Target, a SnoaL-like protein from Actinomycetes: MRDLHDLAHRYVDMWNESDPEVRRMTIAELFAPDVAHYTPMQEVHGQAEMEARVAGSYEKWVRPGTHVFRAVRNATGHHNAVRFNWEMVDIASGKVRNVGFDFVLLDQEGLIKSDHQFVDR

Starting antibody Fv, with heavy (H:) and light (L:) chains each numbered sequentially: VH: QVQLQESGPGLVKPSQTLSLTCSFSGFSMTEPGDVVGWIRQPSGKGLEWLAYINFFDYTKYNPSLKSRLTISKDTSKNQVSLKITSVTAADTAVYFCAREFVIFYGYWGQGTLVTVSS VL: DIQMTQSTSSLSASVGDRVTITCRASQRINKALAWYQQKPGKAVKLLIYYASYLQSGVPSRFSGSGSGTDYTLTISSLQQEDFATYFCQQAYSLSGTFGQGTKLEIK

The predicted pose of the binder on its target:
């Protein structure tokens, strides 16, 4: 297992990626082909749906130039599970607007096979 | 309001351990996003990142120096410390501590010169 | 590690000139790039973050741009106080690395 903080950082920064080709490559590097991604509002299966989910979030929150997502650098894990927090940050002020939490399970190759994402308000 | 100040020995002999302290005010490393790092600059040269520590005690070190570096914090004193073991003349530099703003170093101390000389 | 290259180590210019300093990353960094100003004997100052955002208190003559691997810092009309060394830094990786600096000198 590589550094869990690097994994969390790459995962969170994927949501900031403006280039669709780089998003696609990053998704292939991070996720199992049959990944399941869950939020309170969505259920996403497979890399193609994950790509659409990431693109939609980018367009809503990041492309306007007002927010960025960052990992809190508190990743811990055991038994193929990794948990970490992330923040949505107002770029101009540096203030944290939202805090979130992801619980992910890794497959045998270290790819994310499932991901439960929560937003704490 | 955010202020950082480095303190160190000024002069250290080769092979000894260099100890540095960053004292800060205007924040207290009590928030999950709080990070303080150390950067150095040898005379006439560029900036070299050394290490950082965050609220959760996660530490990261420059790979080329990792075996000689130890970063720690004392939250009750608003201090972050760096130790560099087995110093040589190559460790002569101005040493800065800095606090993150977003993901970049937004607030820097004025630096403290450390000279390694016999 | 992501290497940051500032191809020009020293640049001469006159007050009033438009100056551009460049920085190239060894891989794409998605605008996770900052510019810093350093004057002798002074604390380092963050000027620009996320490639194009001005830090509070930085004069509007400073601007940043770029994407992918290529980034620039521009000073639209150089002032006496702008003679300094300028560093870029990537924060795309957790290790964060600096360019070697571009010294801006009076012509």
């Amino acid at each position: 297992m590589r550094d869990l903080h690097d994994l969390a950082h790459r995962y969170v920064d994927m949501w900031n990626e403006s280039d669709p080709e780089v998003r696609r490559m990053t998704i292939a590097e991070l996720f199992a082909p049959d990944v399941a991604h869950y939020t309170p509002m969505q259920e996403v299966h497979g890399q193609a749906e994950m790509e659409a989910r990431v693109a939609g979030s980018y367009e809503k929150w990041v492309r306007p130039g007002t927010h960025v997502f960052r990992a809190v650098r508190n990743a811990t894990g055991h038994h193929n599970a990794v948990r970490f927090n992330w923040e949505m940050v107002d770029i101009a002020s540096g203030k944290v607007r939202n805090v979130g939490f992801d619980f992910v399970l890794l497959d045998q190759e270290g790819l994310i096979k499932s991901d439960h994402q929560f937003v704490d308000r | 309001q955010v202020q950082l100040q480095e303190s160190g020995p000024g002069l250290v002999k080769p092979s000894q351990t260099l100890s540095l302290t960053c004292s800060f005010s205007g924040f207290s490393m009590t928030e999950p996003g709080d990070v303080v790092g150390w950067i150095r600059q040898p005379s006439g040269k560029g900036l070299e990142w050394l290490a950082y520590i965050n609220f959760f005690d996660y530490t990261k070190y420059n790979p080329s120096l990792k075996s000689r570096l130890t970063i720690s914090k004392d939250t009750s004193k608003n201090q972050v410390s760096l130790k560099i073991t087995s110093v040589t003349a190559a460790d002569t530099a101005v040493y800065f501590c800095a606090r993150e703003f977003v993901i970049f170093y937004g607030y820097w101390g004025q630096g403290t010169l450390v000279t390694v000389s016999s | 590690d992501i290497q940051m290259t500032q191809s020009t180590s020293s640049l001469s210019a006159s007050v009033g000139d438009r100056v551009t300093i460049t920085c190239r990353a060894s891989q794409r960094i998605n605008k996770a790039l900052a510019w810093y100003q350093q004057k002798p004997g002074k604390a380092v100052k963050l000027l620009i973050y996320y490639a194009s955002y001005l830090q509070s208190g930085v004069p509007s003559r400073f601007s940043g741009s770029g994407s992918g691997t290529d980034y620039t810092l521009t000073i639209s009309s150089l002032q006496q106080e702008d003679f300094a060394t300028y560093f870029c830094q990537q924060a795309y990786s957790l290790s964060g690395t600096f360019g070697q600096g571009t010294k801006l000198e009076i012509k």

All structures here are modeled, so every effect on binding is a prediction, not a measurement.

## Design 1: H:Asn54Met

Methionine replaces H:Asn54 in CDR-H2, which hydrogen-bonds to the backbone of target Arg73. The edit is predicted to diminish binding sharply, so the starting antibody remains the template, the best design so far. No reliable bound arrangement emerges, plausibly because methionine is longer and lacks the amide that makes this bond.

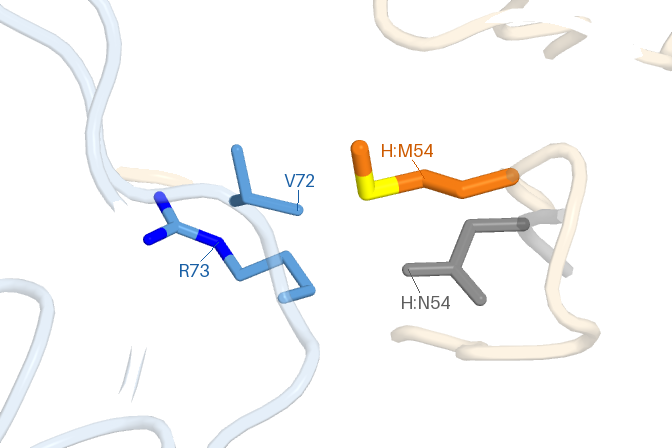
H:Asn54Met beside target Val72 and Arg73, with the old side chain gray, the new one orange and target residues blue. Only one of the repeated predictions is pictured each time, with dashes for its possible hydrogen bonds; a bond that most other predictions lack is treated as absent in the text.

## Design 2: H:Phe56Asn and L:Gly96Thr

H:Phe56 in CDR-H2 rests against target Val72 and Asn74, while L:Gly96 in CDR-L3 makes no lasting contact. This design outperforms in silico and becomes the template. H:Asn56 still touches target Asn74, H:Pro32 and H:Phe55 now cover target Val72, and L:Thr96 remains unengaged. Contacts of H:Tyr52 with target Arg73 and L:Leu94 with target Asp6 disappear. A smaller residue may let the heavy-chain loops settle better, but neither edit is tested alone.

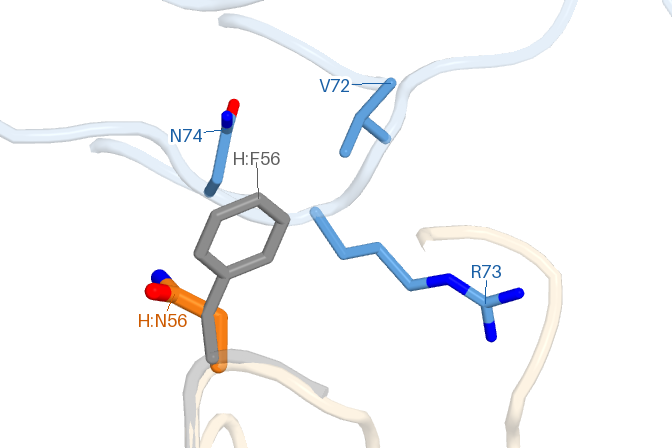
H:Phe56Asn with target Val72, Arg73 and Asn74.

## Design 3: H:Lys60Ala and L:Tyr49Thr

H:Lys60 in CDR-H2 only grazes target Asp6. Framework residue L:Tyr49 lies against target Ile91 and hydrogen-bonds to the target backbone at Ile91 and Ala92. The pair is predicted to be harmful and is dropped. H:Ala60 makes no steady contact and L:Thr49 scarcely reaches target Ile91, although H:Tyr52 gains a hydrogen bond to target Arg73. Threonine is probably too short to replace tyrosine's bonds.

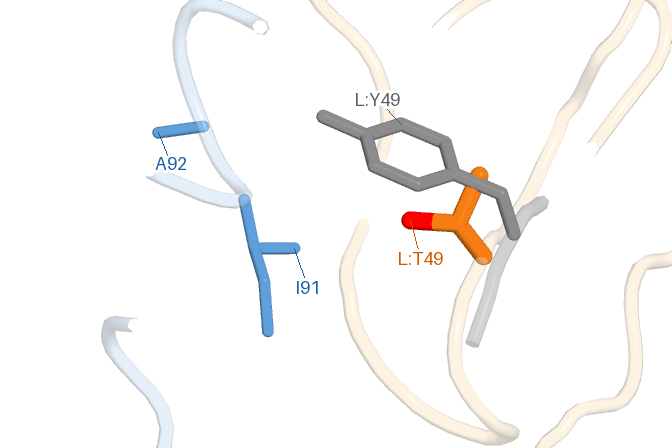
L:Tyr49Thr with target Ile91 and Ala92.

## Design 4: H:Asn56Leu and L:Leu94Trp

H:Asn56 touches target Asn74, and L:Leu94 in CDR-L3 sits among target His5, His9 and Arg73. The design underperforms the template by a wide margin in silico. It cannot be placed on the target with confidence. Tryptophan may overfill the leucine's space, though losing the polar H:Asn56 could also contribute.

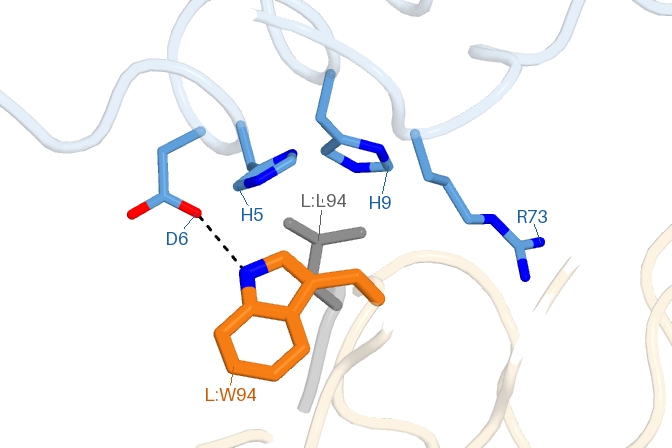
L:Leu94Trp with target His5, Asp6, His9 and Arg73.

## Design 5: L:Asn30Asp and L:Tyr50Ser

L:Asn30 in CDR-L1 engages a target loop, hydrogen-bonding to Ser18 and the Asn16 backbone and touching Glu17. L:Tyr50 in CDR-L2 covers target Val68. Together the edits are predicted to be strongly deleterious, and neither is kept. The binding mode is uncertain, but aspartate may be repelled by target Glu17, and serine offers far less packing surface than tyrosine.

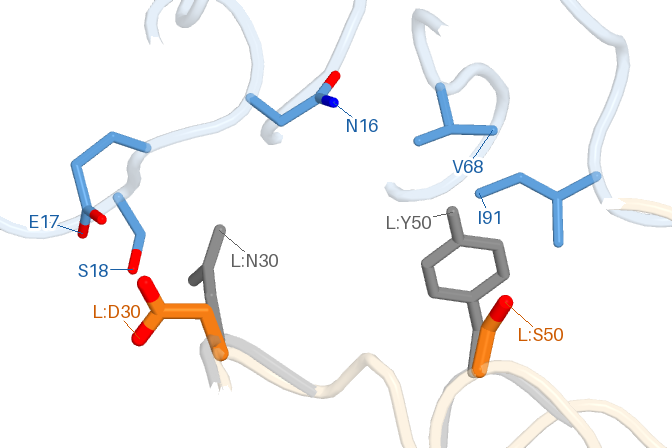
L:Asn30Asp and L:Tyr50Ser overlaid on the template's pose, with target Asn16, Glu17, Ser18 and Val68.

## Design 6: L:Arg28Phe and L:Tyr49Arg

L:Arg28 in CDR-L1 forms a salt bridge with target Glu17 and touches target Val22, while L:Tyr49 bonds to the backbone of target Ile91 and Ala92. The combination is predicted to diminish binding, and the template stands. L:Phe28 retains only target Val22, and L:Arg49 only target Ile91. L:Tyr53 also loses its bond to target Gly65, while L:Leu94 gains contact with target Asp6. The lost polar interactions likely outweigh that gain.

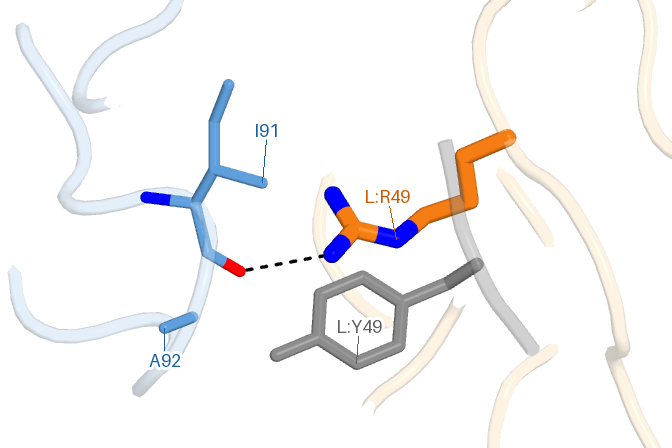
L:Tyr49Arg with target Ile91 and Ala92.

## Design 7: L:Tyr92Phe

This edit removes the hydroxyl from L:Tyr92 in CDR-L3, whose backbone hydrogen-bonds to target His9. It is predicted to be neutral and is not carried forward. L:Phe92 preserves the bond and adds contact with target Asp13. The hydroxyl appears dispensable, as fits a bond made by the main chain.

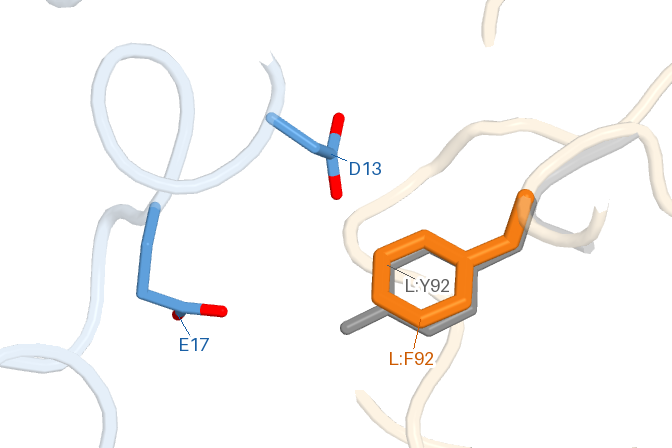
L:Tyr92Phe with target Asp13 and Glu17.

## Design 8: H:Gly33Ala and L:Ser52Asn

H:Gly33 in CDR-H1 brushes target Arg70, and L:Ser52 in CDR-L2 has no consistent target partner. The pair is predicted to be beneficial, and both edits enter the template. Contacts are essentially unchanged and do not explain the gain. Alanine might stiffen its loop, but either edit could be responsible.

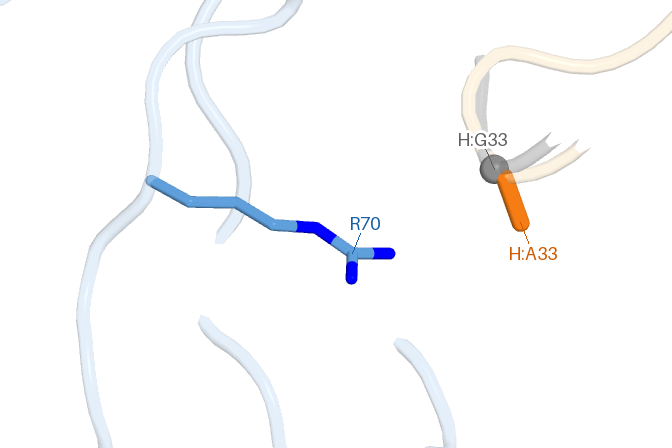
H:Gly33Ala with target Arg70.

## Design 9: H:Ala33Asp and H:Asn54Arg

H:Ala33 lightly touches target Arg70, and H:Asn54 bonds to the backbone of target Arg73. Introducing the two charges is predicted to be very harmful, leaving the template unchanged. No dependable complex results. Like methionine, arginine may be too long for the backbone bond, and it brings positive charge near target Arg73. The aspartate's share is unknown.

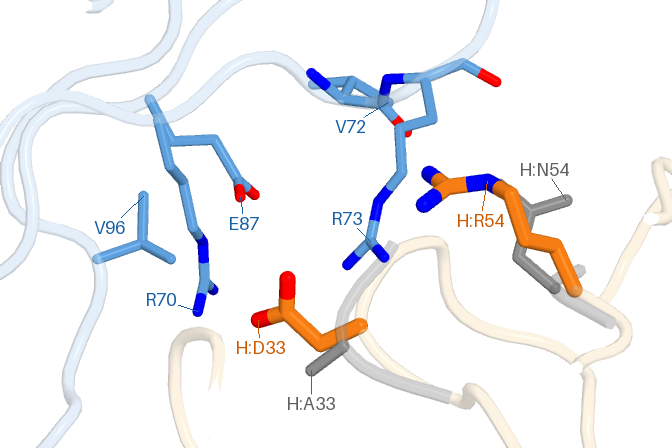
H:Ala33Asp and H:Asn54Arg overlaid on the template's pose, with target Arg70, Val72, Arg73 and Glu87.

## Design 10: H:Val102Trp and L:Tyr53Leu

The backbone of H:Val102 in CDR-H3 hydrogen-bonds to target Arg70. L:Tyr53 in CDR-L2 bonds to the backbone of target Gly65 and leans on it and target Ile91. In silico, this design greatly underperforms the template and is set aside. Its placement is unresolved. Tryptophan may be too bulky here, and leucine cannot supply tyrosine's hydrogen bond.

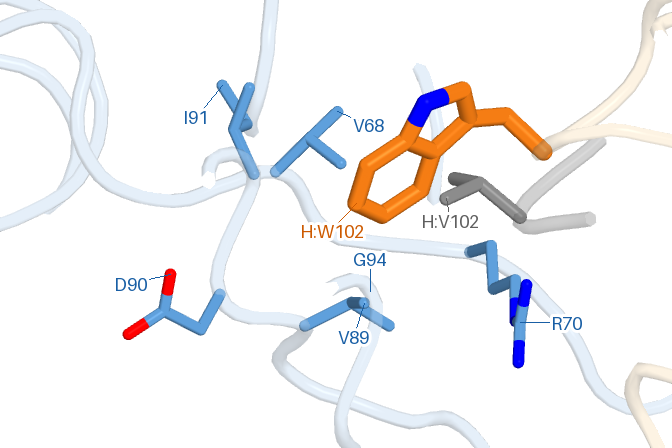
H:Val102Trp with target Val68, Arg70, Val89 and Ile91.

## Design 11: H:Val102Glu

Here H:Val102, the main-chain partner of target Arg70, changes alone. Glutamate is predicted to diminish binding severely, so the template keeps valine. The design adopts no convincing pose. Although target Arg70 offers an opposite charge, the nearby target Val68, Val89 and Ile91 are hydrophobic, and burying a carboxylate among them is probably costly.

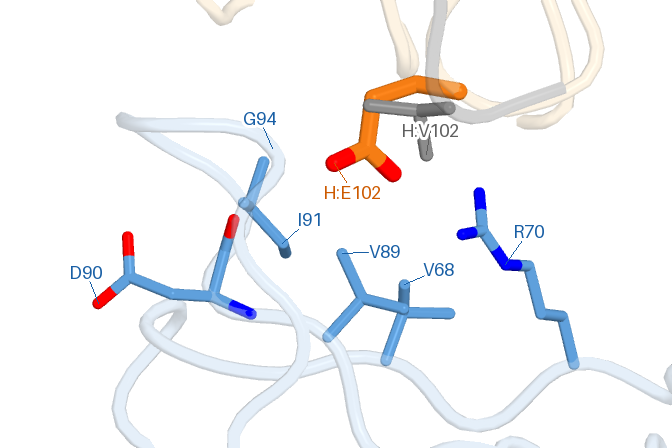
H:Val102Glu overlaid on the template's pose, with target Val68, Arg70, Val89 and Ile91.

## Design 12: H:Val102Ile

The same valine, bonded through its backbone to target Arg70, grows by one carbon. The edit is predicted to boost binding and joins the template. H:Ile102 keeps the bond and now nestles against target Val89, Ile91 and Gly94. It seems to fill a small nonpolar space that suits neither a charge nor a large ring.

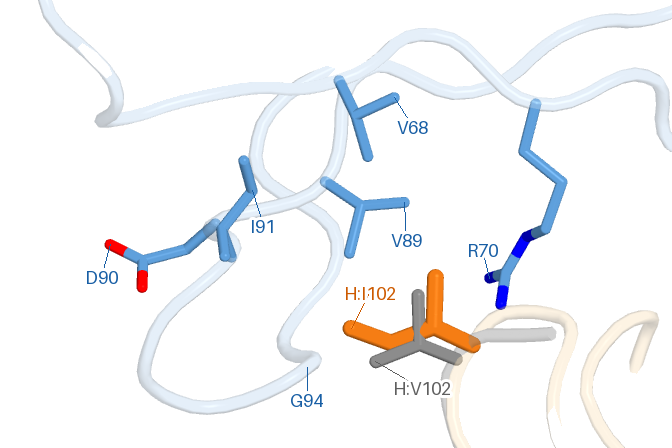
H:Val102Ile with target Arg70, Val89, Ile91 and Gly94.

## Design 13: H:Val35Trp and H:Ile102Trp

H:Val35 in CDR-H1 touches target Arg73, while H:Ile102 engages target Arg70, Val89, Ile91 and Gly94. The two tryptophans are predicted to be highly deleterious and are discarded. No trustworthy bound structure is obtained. Crowding is a reasonable inference and fits design 10, although H:Trp102 never appears without a second edit.

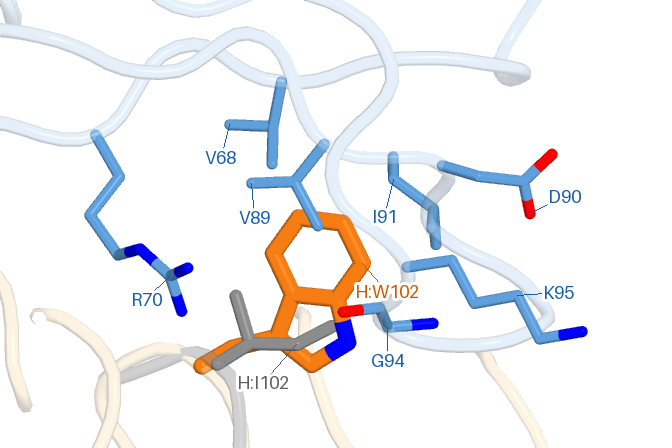
H:Ile102Trp overlaid on the template's pose, with target Arg70, Val89, Ile91 and Gly94.

## Design 14: L:Asn30His

Histidine replaces L:Asn30, which hydrogen-bonds to target Ser18 and the backbone of target Asn16. The design underperforms markedly in silico, and the template retains asparagine. L:His30 trades both bonds for one to target Glu17, which loses its salt bridge with L:Arg28. New contacts of L:Tyr50 with target Ile91 and L:Leu94 with target Asp6 do not compensate. Together with design 5, this suggests that the target loop prefers a small, neutral amide.

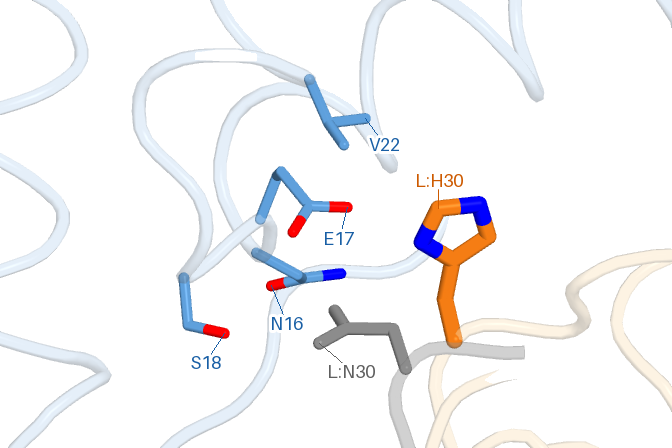
L:Asn30His with target Asn16, Glu17, Ser18 and Val22.

## Design 15: H:Pro32Phe and H:Val35Tyr

In CDR-H1, H:Pro32 meets target Val72 and Glu87, and H:Val35 meets target Arg73. The aromatic pair is predicted to be very harmful and is not adopted. H:Phe32 contacts target Val72, Asn85 and Val99. H:Tyr35 hydrogen-bonds to target Arg73, which H:Tyr52 also touches, and H:Lys60 pairs with target Asp6. However, the salt bridge from H:Glu100 to target Arg73 is lost, as are contacts of H:Asn56 with target Asn74 and H:Ile103 with target Arg70. The added bulk probably displaces interactions worth more than those it creates.

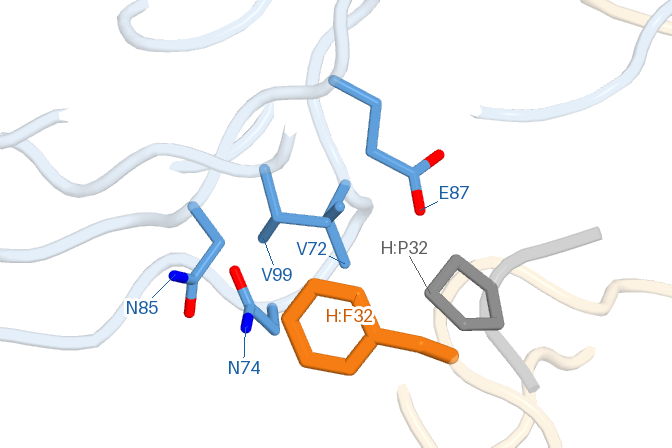
H:Pro32Phe with target Val72, Asn74, Asn85, Glu87 and Val99.

## Final design and target preferences

Design 12 ranks highest and far outperforms the starting antibody in silico. It carries H:Gly33Ala, H:Phe56Asn, H:Val102Ile, L:Ser52Asn and L:Gly96Thr, and its interface is modeled with confidence.

Final sequence: VH: QVQLQESGPGLVKPSQTLSLTCSFSGFSMTEPADVVGWIRQPSGKGLEWLAYINFNDYTKYNPSLKSRLTISKDTSKNQVSLKITSVTAADTAVYFCAREFIIFYGYWGQGTLVTVSS VL: DIQMTQSTSSLSASVGDRVTITCRASQRINKALAWYQQKPGKAVKLLIYYANYLQSGVPSRFSGSGSGTDYTLTISSLQQEDFATYFCQQAYSLSTTFGQGTKLEIK

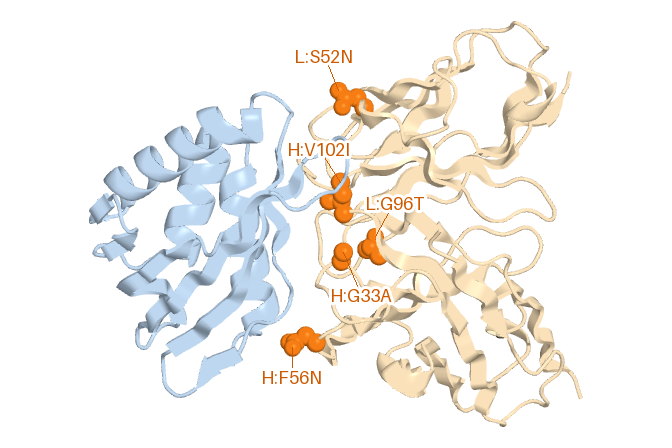
The final complex, with the target pale blue, the binder pale orange and side chains that differ from the start as orange spheres.

The predictions favor closely fitting side chains that preserve hydrogen bonds to the target's loops. Single edits give the clearest guidance: H:Asn54 for the backbone of target Arg73, L:Asn30 for target Asn16 and Ser18, and a medium-sized hydrophobic residue, H:Ile102, beside target Val89 and Ile91. Either tyrosine or phenylalanine serves at L:92.

Paired edits and modeled contacts lend more tentative support to L:Tyr49 and L:Tyr53, which reach the target backbone, and to the salt bridges from H:Glu100 to target Arg73 and from L:Arg28 to target Glu17. They also point to compact residues at H:32, H:33, H:35 and H:56.

The predictions disfavor replacing H:Asn54 or L:Asn30 and placing a negative charge at H:102. Designs with large aromatics at H:32, H:35, H:102 or L:94 also fare poorly in silico, even where they add contacts.